Target, a thioesterase family protein from Fusobacterium: MKDGLKEGMKLTHTKIVGSEETAAKIASGTLEVYGTPYLVAFMEKTSLDIVAPFLDENESTVGIAMNMKHLRANKVGDEISCESTLVKIEGRKLTFEVKAMYKDIVIGEGVHERFVIDVNKFLSKLN

Starting nanobody, numbered sequentially along its chain: QVQLQESGGGLVQPGGSLRLSCAASGTDFKESTMGWYRQAPGKERELVASIGITGHPDYAESVEGRFTISRDNVKNTLYLQMNSLKPEDTAMYYCRDDREDSWGQGTQVTVSS

Co-folded model of the target and the binder:
């Protein structure tokens, strides 16, 4: 990894809830509301983007845990945000606090863990 | 119902210290980001400090280095240690539970010589 990754680093992403991102579309529920798996993906993307500028060419991160709650529903067309904060660096293990918002209201919150890996080494262990 | 009760405010001289407490009930305290906000007369309410579910704190620039936010997840209590107090810290201080979007009634801090 390159120098400069520090605890306390933050990133905020915004997006509009798409028609393909509903619980009904992915069979995680029956309603046309923003699906929890997509909120999880949004939280992961926001987190990995904090680290991406500091990765070497042969490096990536993999998600190893997500402990979050989806607190409030959103409709297609809602503009939501996610803030990720890198709160702990333990060697190659990275811990993030993630918080998603709609206007001034928290819609989801949790803790996400990622591990910095060498891509070739990681893939070679799969077979 | 979420209930948040602040305490520990009062009158103090410049350079003094106070410790605010916020007792929380009716919420899953350990699963919420908690915060202290303040409102001076004629001003909008502003964030002073917040503390996430991992215990990671964030501070407004005006108080960083002087104030320390902490939480006790066993007692469901949020704290704000305020050191090196200045007249501009005079305000009503409010506890907030971000997840529940709930506020306490506030405790007055007055810094005056």
């Amino acid at each position: 990894m390159k120098d400069g990754l520090k605890e306390g680093m933050k990133l905020t992403h915004t997006k509009i809830v798409g028609s393909e991102e509903t619980a009904a579309k992915i069979a995680s529920g029956t309603l046309e509301v923003y699906g929890t798996p997509y909120l999880v993906a949004f939280m992961e993307k926001t987190s990995l983007d904090i680290v991406a500028p500091f990765l070497d060419e042969n490096e990536s991160t993999v998600g190893i845990a997500m402990n979050m709650k989806h607190l409030r529903a959103n409709k297609v067309g809602d503009e939501i945000s996610c803030e990720s904060t890198l709160v702990k660096i333990e060697g190659r293990k990275l811990t993030f606090e993630v918080k998603a918002m709609y206007k001034d209201i928290v819609i989801g919150e949790g803790v996400h863990e990622r591990f910095v890996i060498d891509v070739n080494k990681f893939l070679s262990k799969l077979n | 119902q979420v209930q948040l009760q602040e305490s520990g405010g009062g009158l103090v001289q410049p350079g003094g210290s106070l410790r605010l407490s916020c007792a929380a009930s009716g919420t899953d305290f350990k699963e919420s980001t908690m915060g202290w906000y303040r409102q001076a007369p004629g001003k909008e309410r502003e964030l002073v400090a917040s503390i996430g579910i991992t215990g990671h704190p964030d501070y407004a620039e005006s108080v960083e280095g002087r104030f320390t936010i902490s939480r006790d997840n066993v007692k469901n209590t949020l704290y704000l240690q305020m050191n090196s107090l200045k007249p501009e810290d005079t305000a009503m201080y409010y506890c907030r539970d971000d997840r529940e979007d709930s506020w306490g009634q506030g405790t007055q801090v007055t810094v005056s010589s």

The site lay mostly on target strands, where V87, V106 and V111 offered nonpolar surface among the charged K10, K69, E97, K99 and E109. Loop residues, including L71, R72 and D104, completed it. The binder's CDR1 hydrogen bonded to E109 through T33, CDR2 lay against V87, E97 and V111, and CDR3 reached V106 and the loops. All structures and binding outcomes here were computed, not measured.

The first trial changed binder H to F at position 56 in CDR2 and D to Y at position 98 in CDR3. H56 had rested on target V87, while D98 had touched V106 and formed a salt bridge with K99. Predicted binding improved relative to the starting design, and the variant became the running best. F56 spread across target E7, G8, T85 and V87, and Y98 kept the V106 contact without the salt bridge. Broader nonpolar packing may have outweighed that loss and the loss of binder T54's contact with V111, though neither substitution was tested alone.

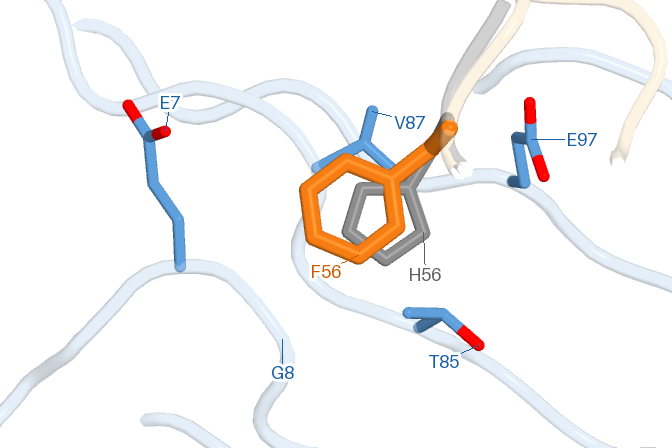
H to F at position 56, with the old side chain gray, the new one orange, and target E7, G8, T85, V87 and E97 blue. Dashes in these pictures mark polar contacts in a single prediction; the text goes by what most predictions agree on, which may be fewer bonds.

Next came G to Y at position 52 and I to N at position 53, both in CDR2. G52 had grazed target E97, and I53 had bonded to E97 through its backbone while packing against G110 and V111. This binder was predicted to engage the target far less tightly than the running best. No reliable pose emerged, so crowding by tyrosine and the loss of a nonpolar side chain were only possible explanations.

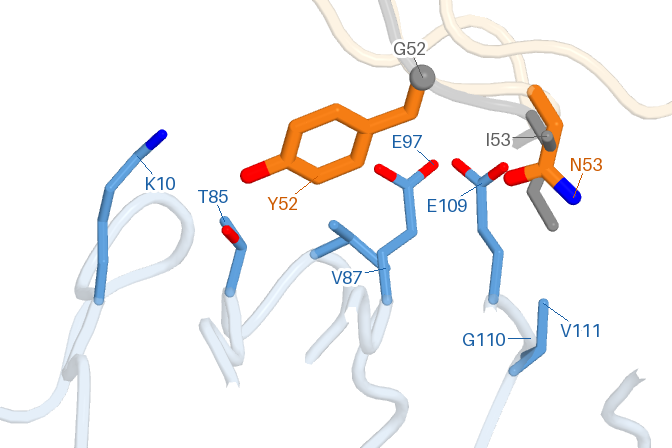
G to Y at position 52 and I to N at position 53, overlaid on the earlier pose near target E97, G110 and V111.

The third trial paired F to L at position 56 with R to S at position 96. F56 had covered the target patch around T85 and V87, and R96, in CDR3, had held target D104 by a salt bridge and a hydrogen bond to its backbone. Introducing the pair greatly decreased predicted affinity. The model could not place the binder with confidence, and either shortened side chain might have been responsible.

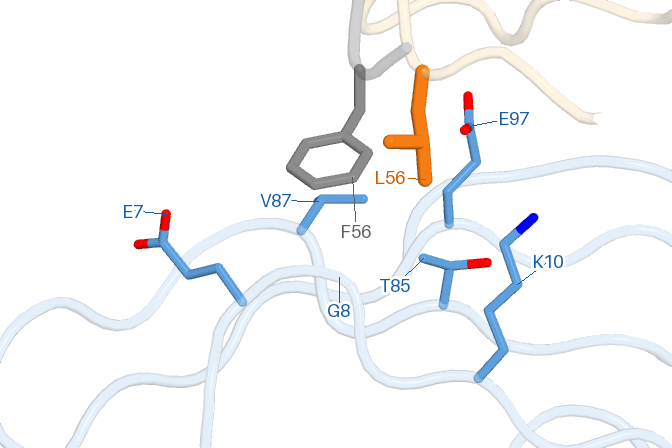
F to L at position 56, beside target E7, G8, T85 and V87.

G to Y at position 52 was then tried alone, replacing the glycine that skimmed target E97. The computed verdict was strongly detrimental. With no dependable pose, the likely reading was that CDR2 had no room for a ring there. This substitution could by itself have explained the second trial.

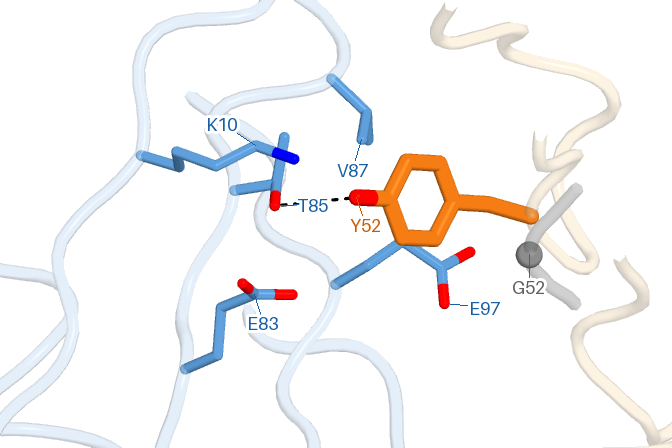
G to Y at position 52, near target T85, V87 and E97.

The fifth trial changed D to N at position 101, a CDR3 residue lying against target I105. The predicted result was a gain, and N101 was carried forward. It kept the same contact. Removing a negative charge beside a nonpolar residue, and near target D104, plausibly made that position cheaper to bury.

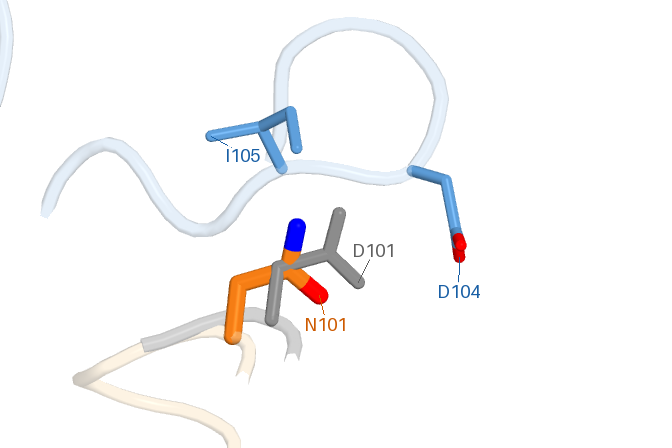
D to N at position 101, with target D104 and I105.

I to L at position 53 reshaped the side chain that sat on target G110 and V111. What followed was an improvement in modelled binding, and L53 joined the running best. Leucine retained those contacts and the backbone bond to E97, and also reached E109. Branching farther from the backbone probably let it fit the strand more fully.

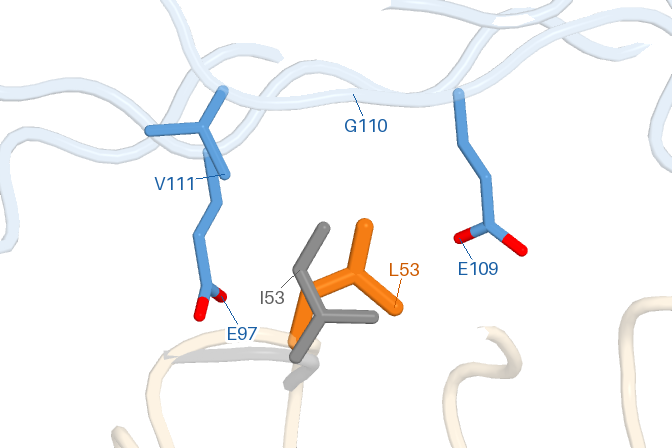
I to L at position 53, with target E97, E109, G110 and V111.

R to F at position 96 replaced the arginine paired with target D104. Predicted binding weakened relative to the running best. F96 found no stable contact, and binder N101 lost its packing on I105. A ring could supply neither the charge nor the hydrogen bond, which may have loosened this part of CDR3.

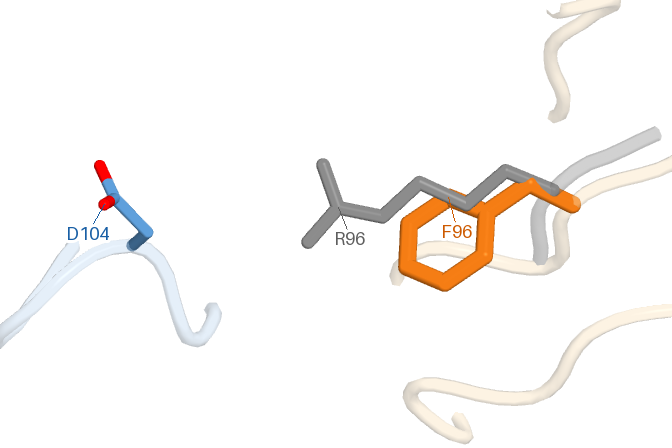
R to F at position 96, with target D104.

In CDR1, E to Y at position 31 altered a residue that only brushed target K69 and E109. The variant was expected to bind less tightly than the running best. Y31 remained marginal at E109 and no longer reached K69. Losing an acid near that lysine may have mattered, even though binder R99 was also no longer close to K69's like charge.

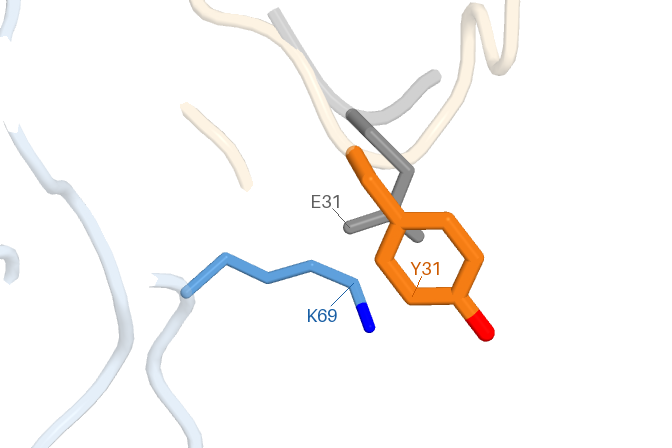
E to Y at position 31, with target K69.

The neighboring substitution, S to R at position 32, replaced a serine in slight contact with target E109. Introducing it decreased predicted affinity. The arginine formed no salt bridge with E109, although binder E31 gained one with K69. The contacts did not explain the decline.

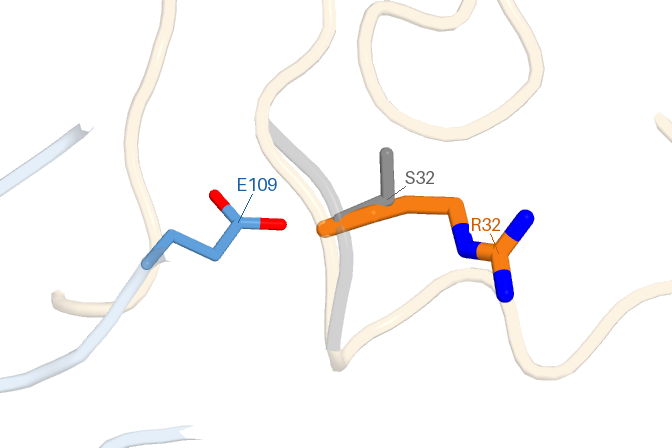
S to R at position 32, with target E109.

The tenth trial combined T to R at position 54 with D to Y at position 58, both in CDR2. T54 had nestled against target V87, E97 and V111, bonding to E97 through both backbone and side chain, and D58 had formed a salt bridge with K10. The pair was predicted to be strongly detrimental. No trustworthy pose remained. Arginine may have been too long for the threonine's niche, and tyrosine could not replace the charge pair, but their effects were not separated.

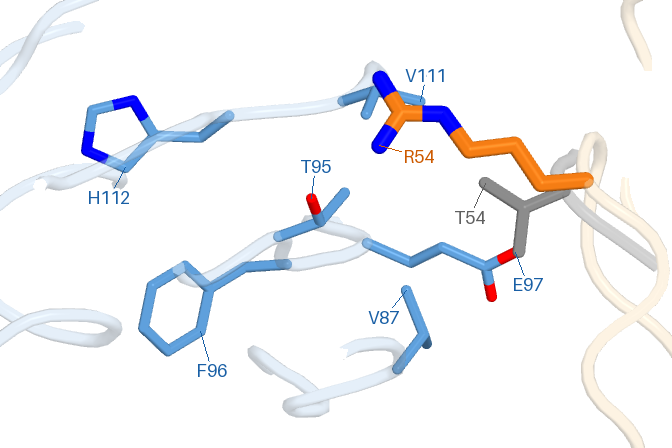
T to R at position 54, overlaid on the earlier pose near target V87, E97 and V111.

In CDR3, Y to S at position 98 was tried with R to E at position 99. Y98 had packed against target V106. R99 had touched L71 and made a backbone hydrogen bond with R72, while sitting near the like charge of K69. The computed verdict was a loss. E99 gained a salt bridge with K69 but pressed against the acidic E109, and S98 scarcely reached V106. The binder also lost R96's salt bridge and N101's packing. Thinner packing, a new repulsion, or both may have outweighed the new charge pair.

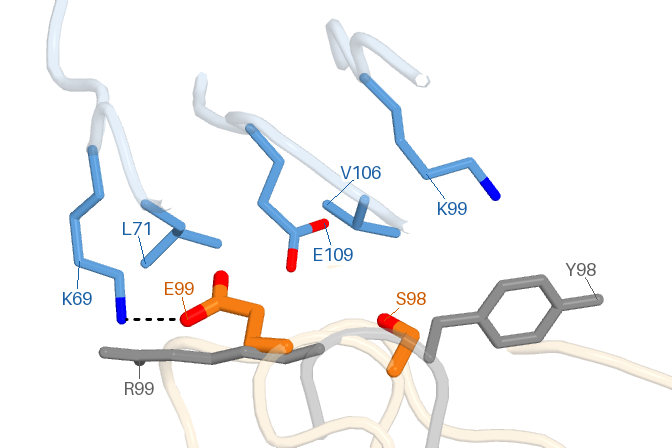
Y to S at position 98 and R to E at position 99, with target K69, L71, V106 and E109.

F to T at position 56 replaced the ring lying over target E7, G8, T85 and V87. The result was a steep decline in predicted binding. The complex had no convincing pose, suggesting that a small polar side chain could not cover this patch.

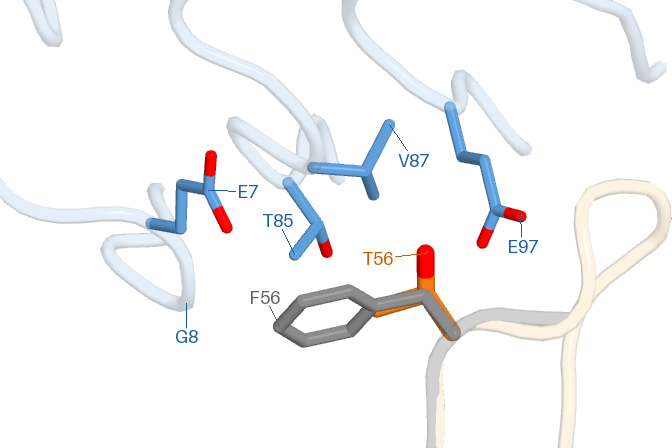
F to T at position 56, overlaid on the earlier pose near target E7, G8, T85 and V87.

R to A at position 99 shortened the side chain that lay on target L71 near K69. Predicted binding improved relative to the running best, and A99 was kept. The backbone bond to R72 survived, while the L71 contact and binder R96's salt bridge disappeared. In CDR1, D28 now formed a salt bridge with target K69, and E31 packed against it. Alanine probably relieved repulsion and freed that lysine for CDR1, without bringing an acid near E109 as glutamate had.

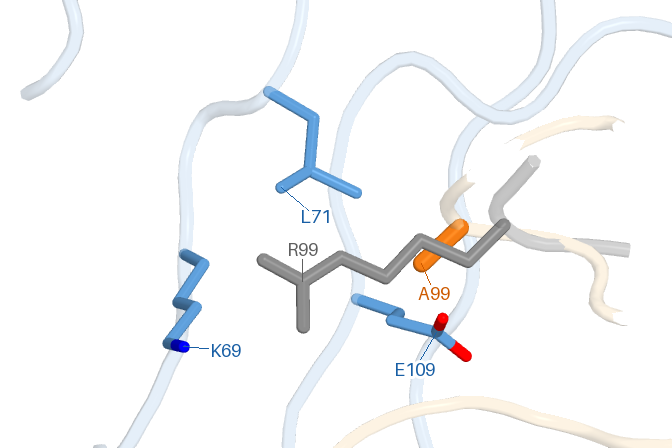
R to A at position 99, with target K69, L71 and E109.

F to T at position 56 was then combined with R to N at position 96. In the running best, F56 covered target G8, T85 and V87, and R96 bonded to the backbone of D104. This binder was predicted to engage far less tightly. Its placement was unresolved, and since T56 alone had done similar damage earlier, little could be inferred about N96.

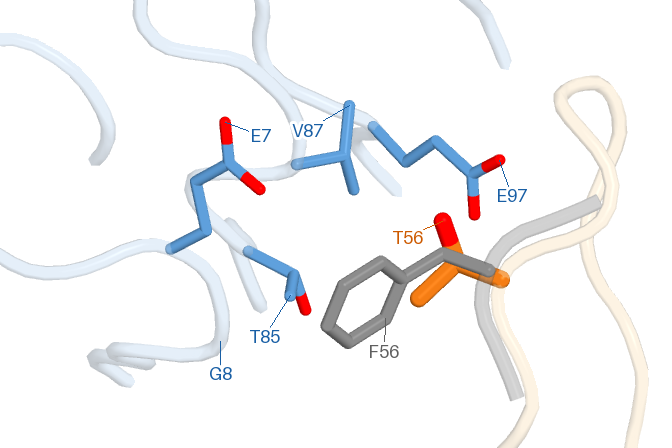
F to T at position 56, with target G8, T85 and V87.

T to F at position 54 replaced the threonine that bonded to target E97 beside V87 and V111. Introducing it sharply decreased expected affinity. No credible pose was found. Phenylalanine lacked the hydroxyl and, like arginine before it, was probably too large.

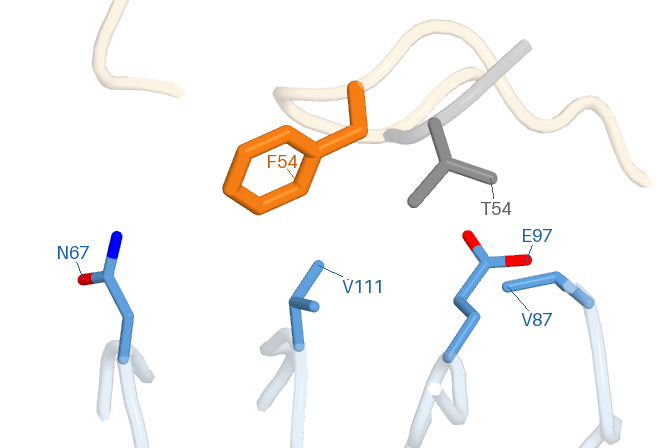
T to F at position 54, with target V87, E97 and V111.

G to R at position 52 put a positive charge where glycine had lightly touched target E97. The modelled verdict was strongly detrimental. The binder had no settled pose despite the potential charge pairing. As with tyrosine, bulk or the loss of glycine's backbone freedom was the likely cause.

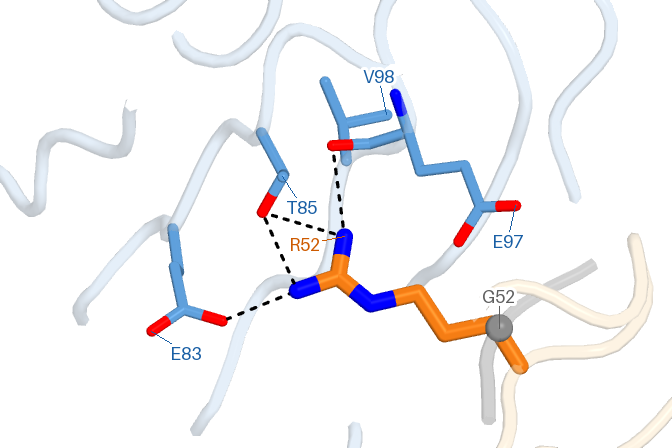
G to R at position 52, with target E83, T85 and E97.

S to D at position 32 was tried with G to Y at position 52. The old residues had made only glancing contact with target E109 and E97, respectively. The predicted result was a large loss, again without a reliable pose. Y52 had been that damaging alone, so the effect of D32 remained unknown.

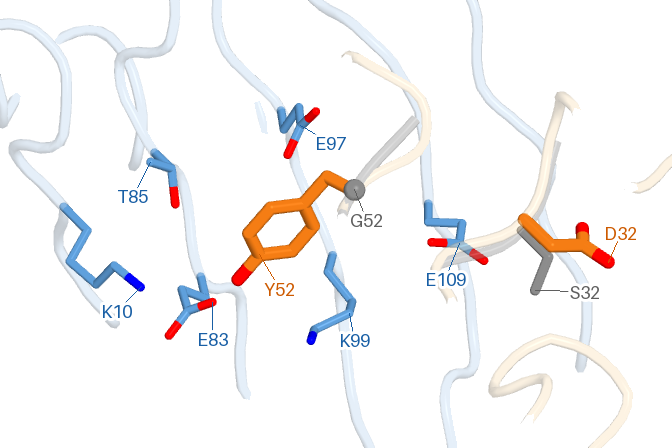
S to D at position 32 and G to Y at position 52, overlaid on the earlier pose near target E97 and E109.

The best design overall carried L53, F56, Y98, A99 and N101. It was predicted to bind far better than the start, with a confidently modelled interface.

Final sequence: QVQLQESGGGLVQPGGSLRLSCAASGTDFKESTMGWYRQAPGKERELVASIGLTGFPDYAESVEGRFTISRDNVKNTLYLQMNSLKPEDTAMYYCRDYAENSWGQGTQVTVSS

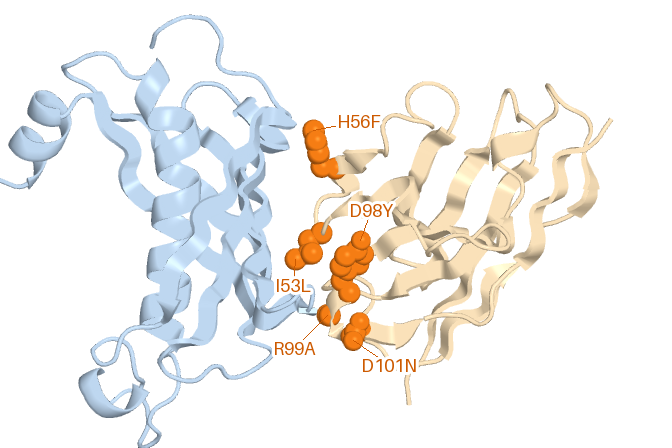
The final complex, with the target pale blue, the binder pale orange and the side chains that differ from the start as orange spheres.

The predictions favored a close fit between CDR2 and the target strands: glycine at binder position 52, leucine at 53 against target E109 to V111, threonine at 54 bonding to E97, and an aromatic ring at 56 over G8, T85 and V87. Binder T33 with target E109 and binder D58 with target K10 persisted as polar contacts, though neither was tested alone. In CDR3, the predictions favored arginine at 96 for target D104, neutral asparagine at 101 against I105, and a small uncharged residue at 99, leaving K69 to the binder's acidic D28 and E31. Tyrosine at 98 on target V106 was retained, but its contribution was never isolated. The changes to avoid were bulk at binder positions 52 and 54, a small polar residue at 56, a ring at 31 or 96, and arginine at 32.